Interviewer: What chemical problem does this site pose? The target is a DUF3293 domain-containing protein from Vibrio, and the surface in question mixes greasy side chains with glutamates, an arginine and asparagines. A binder has to cover the grease without stranding the charges. The binder is a nanobody, and both chains are numbered sequentially from their first residue.
Target sequence: MRKYQINDWLWQAYASTHFVFSLPFPSPEFSIITAWNPQSCRLSYRENRANNEQLCQQFNSYPWAPVLAGDAAFEWVEESFAVAICLELALNLGRKFEQNAIFYVQNETVFLHSCIDSRCDELGVLSERIYVSG
Starting nanobody: QVQLVESGGGLVQAGGSLRLSCAASGFTGRILGTHWYRQAPGKEREWVAAIYTIGGPTHYADSVKGRFTISRDNAKNTVYLQMNSLKPEDTAVYYCNVQEFERGPGLNNYWGQGTQVTVSA

Here is the predicted structure of the unmutated complex.
Amino acid sequence: MRKYQINDWLWQAYASTHFVFSLPFPSPEFSIITAWNPQSCRLSYRENRANNEQLCQQFNSYPWAPVLAGDAAFEWVEESFAVAICLELALNLGRKFEQNAIFYVQNETVFLHSCIDSRCDELGVLSERIYVSG
Amino acid sequence: QVQLVESGGGLVQAGGSLRLSCAASGFTGRILGTHWYRQAPGKEREWVAAIYTIGGPTHYADSVKGRFTISRDNAKNTVYLQMNSLKPEDTAVYYCNVQEFERGPGLNNYWGQGTQVTVSA
């Protein structure tokens, strides 16, 4: 049986993601994950917020903080979380909440990981992916 | 016009309680969360507690965990810090900080003027 694959256009959109952090996140390793728009299907703000409430309940004792994720101009925005969990747990949560991909940050380098298969791209330095006010 | 008004500070004996309020108005962007910070004389401002708009999760500095509770009343646009079992080392000016995001300006940090909390031995 052929597995679902992420469209290349969609993958490149993920790879261009920029972030706004509420506070500097002190962990040298953390994941950025969301429950926004499962399967990349638009939901209402209320529905997306409810999904994220369910997701953040999984964070328990792990340090976490809110993050906004969006395109470089922030014309679209998904409410997300930075959370100090390992890659495997982040992928499991991404799959549980029907996300196509998650981000993993290690030593200031951002990686894009597919939740569906083994695809992974190194995106570069996190500081270059912070939204620049304009 | 953005306004943050802290209130509820005062003088209290060790072991007592106070409830701080941060009333917010005039925000047009997306509020990420509200934090309480405190600053004792001659010391750096330190983070105390946070409540985030997504899911309403709360976080606390180790020094206040179990004694302080942050909460939000969305109808009144007000965040509270309930401070119980107060100690002299809790003496500080307490500041409310609201973080707002707007496309264009980006992340904005708004601070109140502070409210004094003094805990006597």

Designer: One caution first: every structure and every verdict on binding here comes from computation, not from an experiment, so whether any of these designs really binds is unknown. In the starting model, CDR1 and CDR2 of the binder meet the target around S22, W64, P66 and E79, while CDR3 reaches V20, L68, F74 and Y131.

Interviewer: Take R30Q/Y52N/F101Q/G104P, which touches all three loops. How does it fare?

Designer: It is predicted to bind more weakly than the start, which remains the running best. In the start, the binder's R30 forms a salt bridge with the target's E79, Y52 lies against W64 and P66, F101 covers V20, L68, F74 and Y131, and the backbone of G104 hydrogen-bonds to Y131 and G134. The model finds no reliable placement for the replacements. Swapping two aromatic rings for small polar groups probably costs greasy cover, but the four swaps can't be separated.

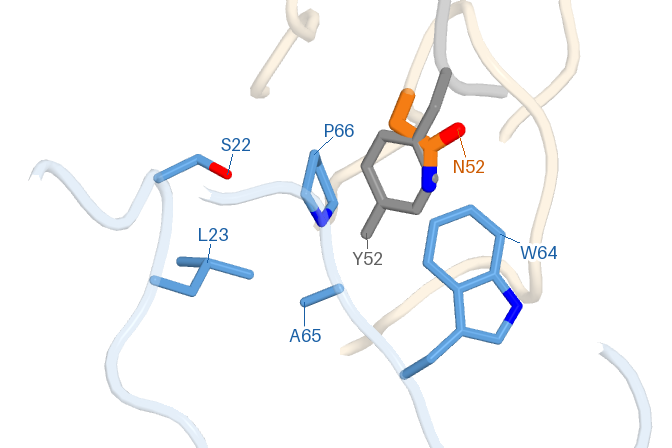
Close-up of Y52N, with the old side chain gray, the new one orange and target residues S22, L23, W64, A65 and P66 blue. Here and below, any dashes link polar atoms that lie close in one sampled model; the description keeps to bonds found in a majority of the models.

Interviewer: And H35T/G104L, in CDR1 and CDR3?

Designer: This one ranks lower too, so the start stays on as the running best. H35 rests on the target's L23, and G104 has its backbone hydrogen bonds to Y131 and G134. Neither new residue is placed with confidence. Threonine is smaller than histidine and may cover L23 less well, though either swap could be to blame.

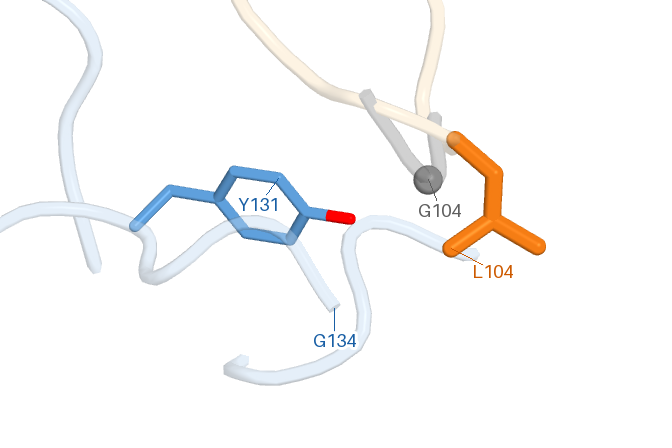
Close-up of G104L, the variant laid onto the earlier design's pose, with target residues Y131 and G134.

Interviewer: What about a single CDR2 swap, I54Q?

Designer: Predicted to be harmless: the design ranks about level with the running best, which keeps I54. The isoleucine sits against the target's E79 and F81. The glutamine stays beside E79 but trades F81 for P66. A polar side chain is probably at ease next to a glutamate, which may offset the lost greasy contact.

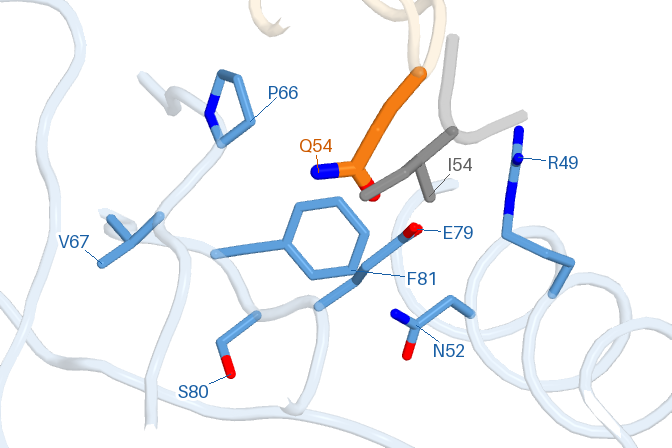
Close-up of I54Q, with target residues R49, N52, P66, V67, E79, S80 and F81.

Interviewer: P57M/R103T pairs a CDR2 swap with a CDR3 one. What does it do?

Designer: Predicted binding is far stronger, and this design becomes the running best. M57 rests on the target's W64, just as P57 did. T103 keeps contact with E75 but gives up F74. Elsewhere, R30 gains Y45, L32 gains P66 and Y52 gains a hydrogen bond to S22, while F101 leaves V20 and Y131. Methionine's longer, greasy side chain plausibly suits a tryptophan, but this pair alone can't say which swap matters.

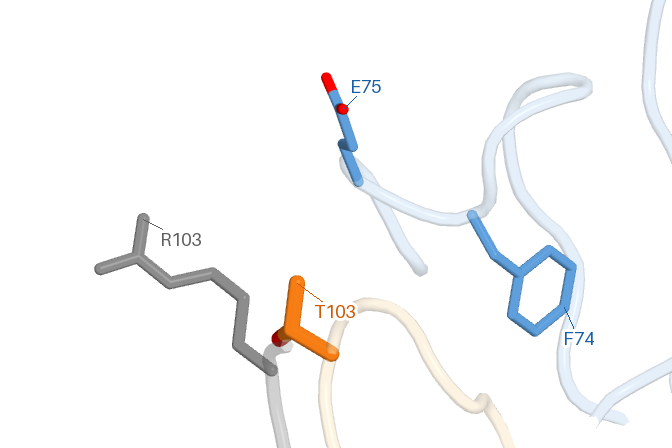
Close-up of R103T, the old binder laid onto the new pose, with target residues F74 and E75.

Interviewer: Now L32F, in CDR1, on that new background?

Designer: It is predicted to be very harmful, so L32 stays. That is puzzling, because F32 touches more of the target: S22, P66, V67 and L68, where L32 reaches only P66. On the other side of the ledger, Y52 loses its hydrogen bond to S22 and I54 loses W64. The larger ring may disturb its neighbors, but the contacts don't fully account for so large a drop.

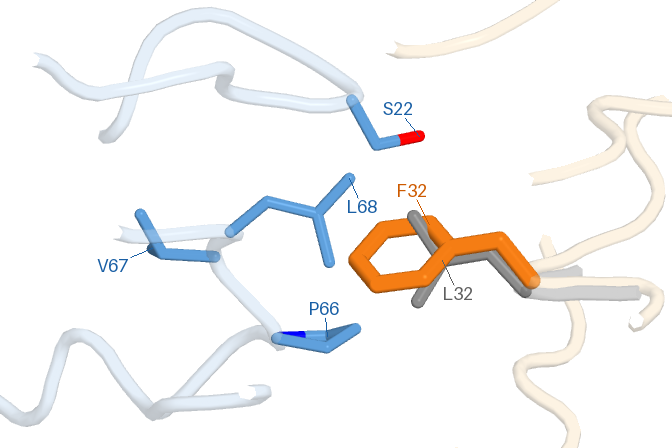
Close-up of L32F, with target residues S22, P66, V67 and L68.

Interviewer: L32F/Y52W/I54V/G106D keeps that phenylalanine and adds three swaps. What happens?

Designer: The design ranks far lower, and the running best is unchanged. There, Y52 hydrogen-bonds to S22 and lies along S22, A65 and P66; I54 touches R49, N52, E53, W64 and F81; and G106 only grazes L68, F74 and Y131. The new side chains have no dependable position in the model. L32F is already costly alone on this background. An acid at 106, near greasy L68 and F74, may add to the harm, but the other swaps can't be judged singly.

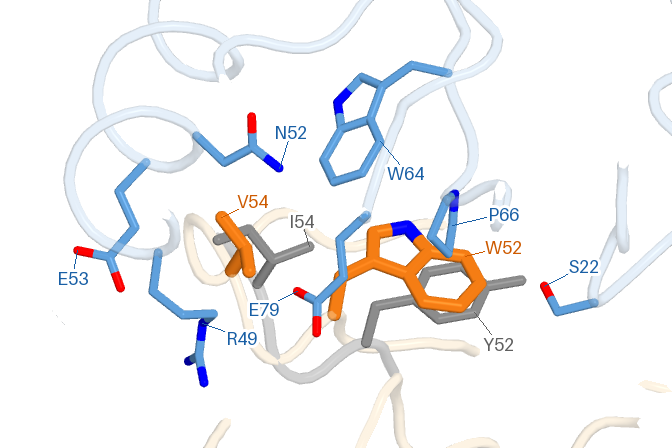
Close-up of Y52W/I54V, with target residues S22, R49, N52, E53, W64, P66 and E79.

Interviewer: How about L32I/M57S/F101W/L107F, spread over the three loops?

Designer: Predicted binding is far weaker, so none of the four is kept. In the running best, L32 meets P66, M57 meets W64, F101 meets L68 and V77, and L107 meets V20 and L68. None of the replacements settles clearly. Serine is short and polar, so it probably covers W64 poorly, but the blame can't be divided.

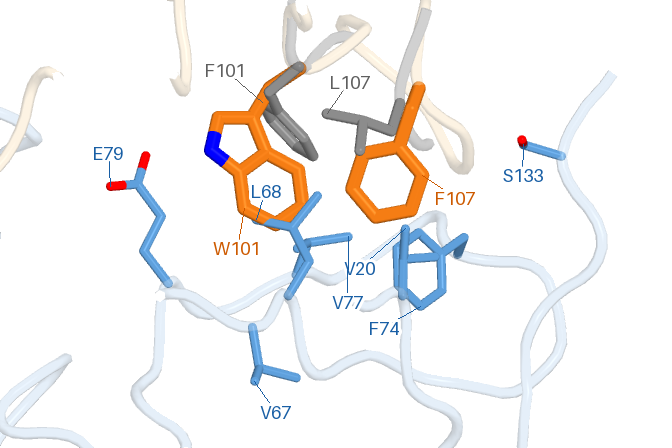
Close-up of F101W/L107F, the variant laid onto the earlier design's pose, with target residues V20, V67, L68, F74, V77, E79 and S133.

Interviewer: T103R puts the starting arginine back in CDR3. Does that matter?

Designer: Hardly: it ranks about the same, and T103 stays in the running best. The threonine rests on the target's E75; the arginine's side chain hydrogen-bonds to E75's backbone instead, while G104 loses a backbone hydrogen bond with F74. The new bond may offset the lost one. This design is the start plus P57M, so the earlier large gain seems to come mostly from the methionine.

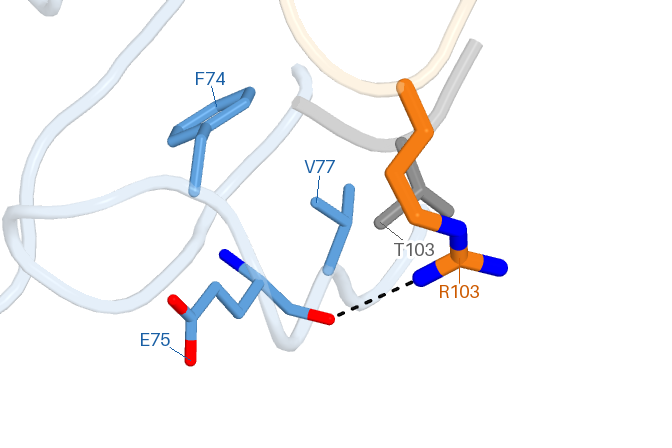
Close-up of T103R, with target residues F74, E75 and V77.

Interviewer: Then G55Y/T103R, which adds a tyrosine in CDR2?

Designer: It is predicted to be harmful, and the running best holds. Yet G55 only brushes E53 and C56, whereas Y55 touches R49, N52, E53, E79 and F81 and hydrogen-bonds to N52 and E79. R103 now forms a salt bridge with E75. The whole pose shifts, though: F101 recovers V20 and Y131, while R30 loses Y45, L32 loses P66 and Y52 loses its bond to S22. Those losses may outweigh the gains, but the contacts don't settle it.

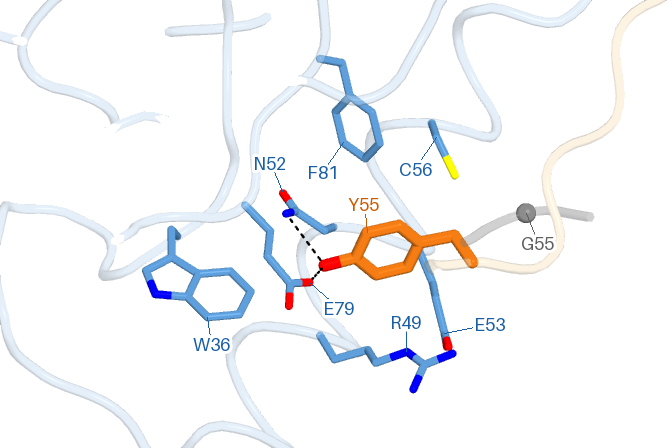
Close-up of G55Y, with target residues W36, R49, N52, E53, C56, E79 and F81.

Interviewer: G33A/G55Y/T103R/G104R has those two swaps plus two more. What is the verdict?

Designer: It is predicted to bind more tightly, and all four swaps are carried forward. Y55 makes the same broad set of contacts with the target. R103 reaches the backbone of A73 with its side chain, lies on F74 and hydrogen-bonds to Y131 through its own backbone. A33 and R104 barely meet the target, at S22 and S133, and the backbone bonds of G104 are gone. G33A and G104R together make the difference from the previous design, but the contacts don't show why.

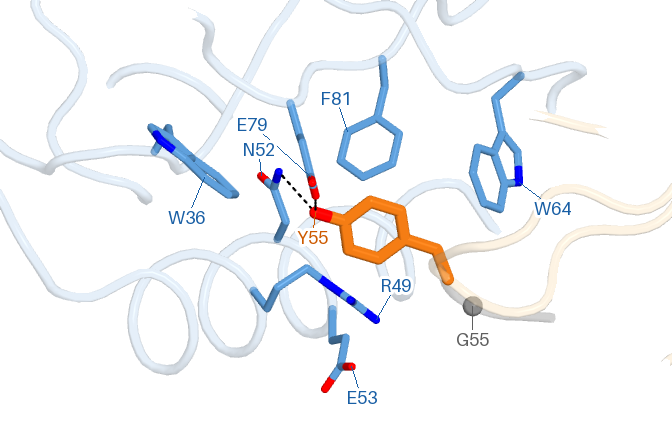
Close-up of G55Y, with target residues W36, R49, N52, E53, W64, E79 and F81.

Interviewer: Y55F/Q99N trims two polar groups. How does it rank?

Designer: Lower than the running best, which keeps Y55 and Q99. F55 still covers N52, E53 and F81 and adds C56, but it loses R49, E79 and both hydrogen bonds. N99 keeps a hydrogen bond to S22 but loses the one to S22's backbone. Phenylalanine has no hydroxyl, a likely cost beside N52 and E79, though the shorter N99 may share the blame.

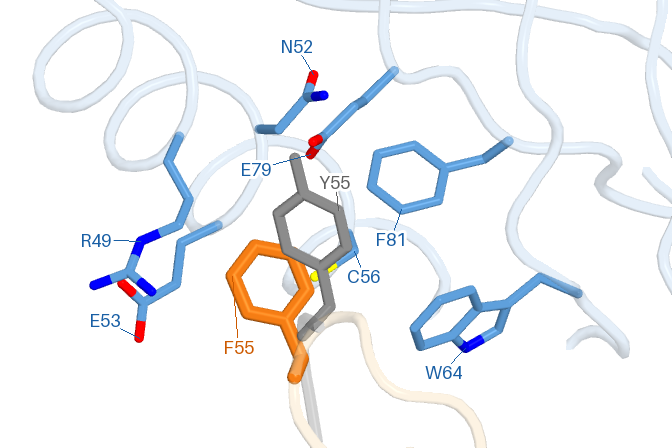
Close-up of Y55F, with target residues R49, N52, E53, C56, W64, E79 and F81.

Interviewer: F101V, alone in CDR3?

Designer: Predicted binding is weaker, so F101 stays. The phenylalanine covers V20, L68, F74 and Y131; the valine reaches only L68. P105 picks up A73 and F74, but R103 lets go of both. Valine is probably just too small to fill the space of an aromatic ring.

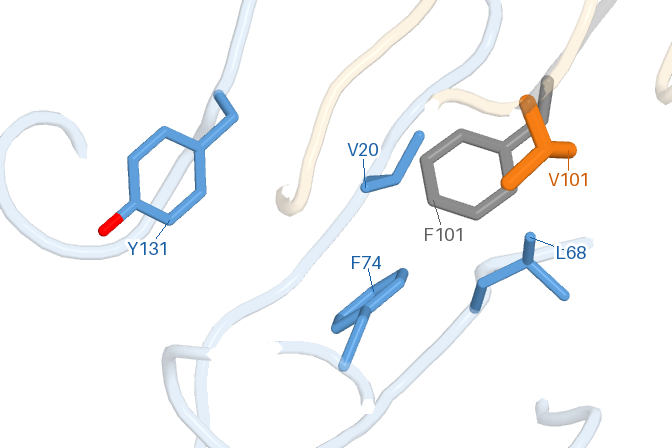
Close-up of F101V, with target residues V20, L68, F74 and Y131.

Interviewer: And Y52L, in CDR2?

Designer: This swap is predicted to be severely harmful, and Y52 is retained. The tyrosine lies against the target's S22 and P66, while the leucine gets no trustworthy placement. Leucine is greasy too, so grease alone appears insufficient here; the ring, the hydroxyl or both may matter.

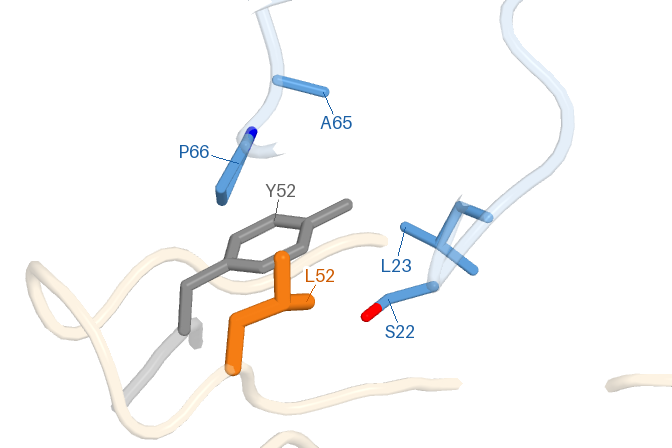
Close-up of Y52L, with target residues S22, L23, A65 and P66.

Interviewer: Consider Y52F/Y55G/M57I/F101W. Where does it land?

Designer: Far below the running best, which is unchanged. The swaps hit Y52 on S22 and P66, Y55 with its wide reach, M57 on W64, A65 and P66, and F101 on its greasy cluster. The model is unsure where the new residues go. Glycine removes Y55's side chain entirely, a plausible source of loss, but four swaps at once isolate nothing.

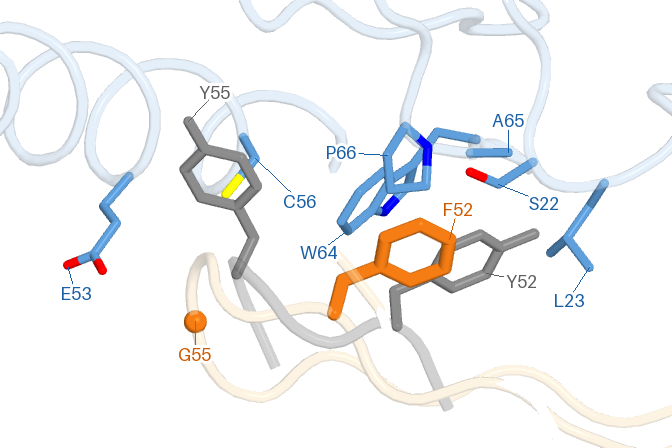
Close-up of Y52F/Y55G, with target residues S22, L23, E53, C56, W64, A65 and P66.

Interviewer: Y55G on its own, then?

Designer: It ranks far lower, so Y55 stays. Only a faint touch on E53 remains of the tyrosine's contacts and hydrogen bonds. The pose shifts, and R30 regains Y45 and L32 regains P66, but Y52 leaves S22 and M57 leaves P66. With no side chain, glycine likely can't replace what the tyrosine does on this background.

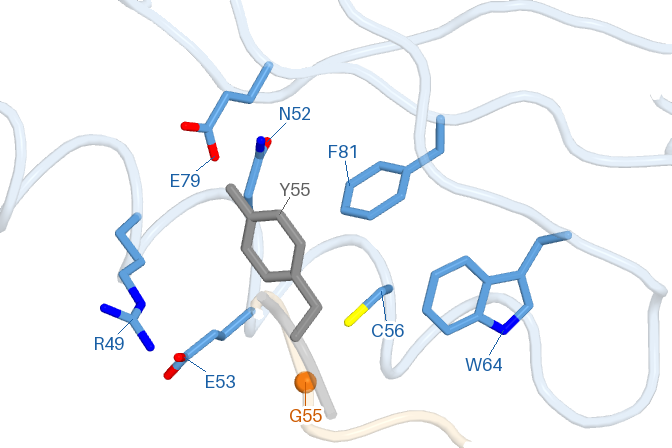
Close-up of Y55G, with target residues R49, N52, E53, C56, W64, E79 and F81.

Interviewer: L32F returns, now on the background with Y55. What is its effect?

Designer: Here it is predicted to be helpful, and F32 joins the running best. L32 touches only L68, whereas F32 spreads over V20, S22, P66, V67 and L68. Its ring probably covers more of the greasy strip, this time with no recorded losses among its neighbors. The same swap was costly before, so its value depends on the surrounding loops.

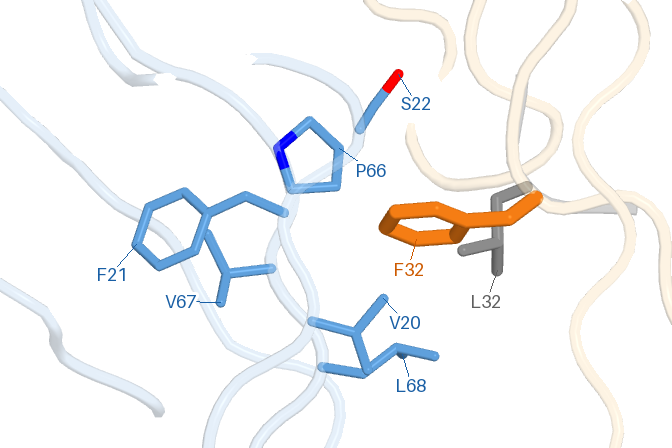
Close-up of L32F, with target residues V20, F21, S22, P66, V67 and L68.

Interviewer: What of R30Q/Y52D/F101W/R103D?

Designer: Predicted binding is far weaker, and nothing is carried forward. Q30 swaps the salt bridge with E79 for a hydrogen bond to Y45. D52 keeps only P66. W101 finds a new set of contacts, including a hydrogen bond to E79, and D103 pairs with the target's R42. The pose moves and H35 loses S22 and L23. Aspartate lacks the ring that Y52 lays on S22, A65 and P66, a likely part of the cost, though the swaps came together.

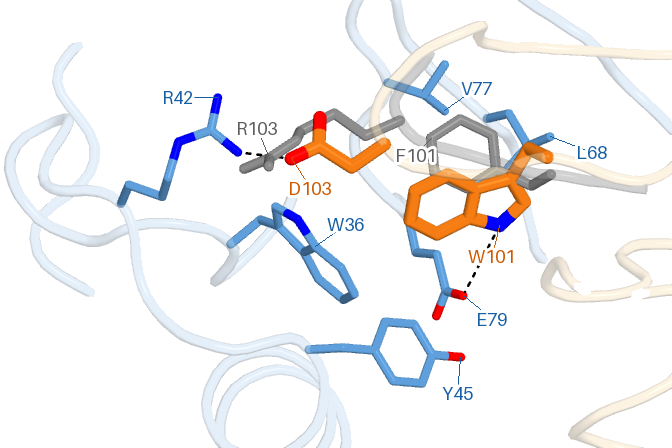
Close-up of F101W/R103D, the old binder laid onto the new pose, with target residues W36, R42, Y45, L68, V77 and E79.

Interviewer: So which design ends up best overall?

Designer: The one that took in L32F. Against the start it carries L32F/G33A/G55Y/P57M/G104R, with R103 back to its original arginine, and it is predicted to bind far more tightly.
Final nanobody: QVQLVESGGGLVQAGGSLRLSCAASGFTGRIFATHWYRQAPGKEREWVAAIYTIYGMTHYADSVKGRFTISRDNAKNTVYLQMNSLKPEDTAVYYCNVQEFERRPGLNNYWGQGTQVTVSA

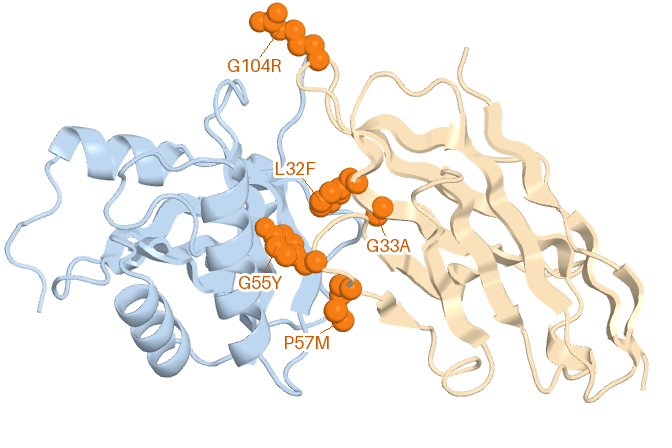
The whole final complex, target pale blue and binder pale orange, with the side chains that differ from the start as orange spheres.

Interviewer: What does this target want from a binder?

Designer: The predictions favor aromatic side chains at three binder positions above all. Y52 sits on S22, A65 and P66; leucine alone fails badly there, and asparagine, tryptophan, phenylalanine and aspartate appear only in groups that lose. F101 fills the cluster of V20, L68, F74 and Y131; valine is too little, and glutamine and tryptophan fare no better in their groups. Y55 offers both a ring and a hydroxyl to R49, N52, E79 and F81, but it pays off only alongside G33A/G104R.

Around them, a long, flexible, greasy side chain suits position 57, against W64 and P66. Phenylalanine suits 32, but only once the other loops are in place. Q99 holds S22 by two hydrogen bonds and R30 pairs with E79; both look worth keeping, though they were changed only in company. There is more freedom at 54, where glutamine does no harm, and at 103, where arginine and threonine rank alike on one background.

What to avoid, as far as the predictions go, is shrinking the aromatic residues or putting small polar or acidic groups over the greasy strip. It also pays to retest a swap when its neighbors change: L32F goes from very harmful to helpful, and a glycine at 55 that was once tolerable becomes a serious loss.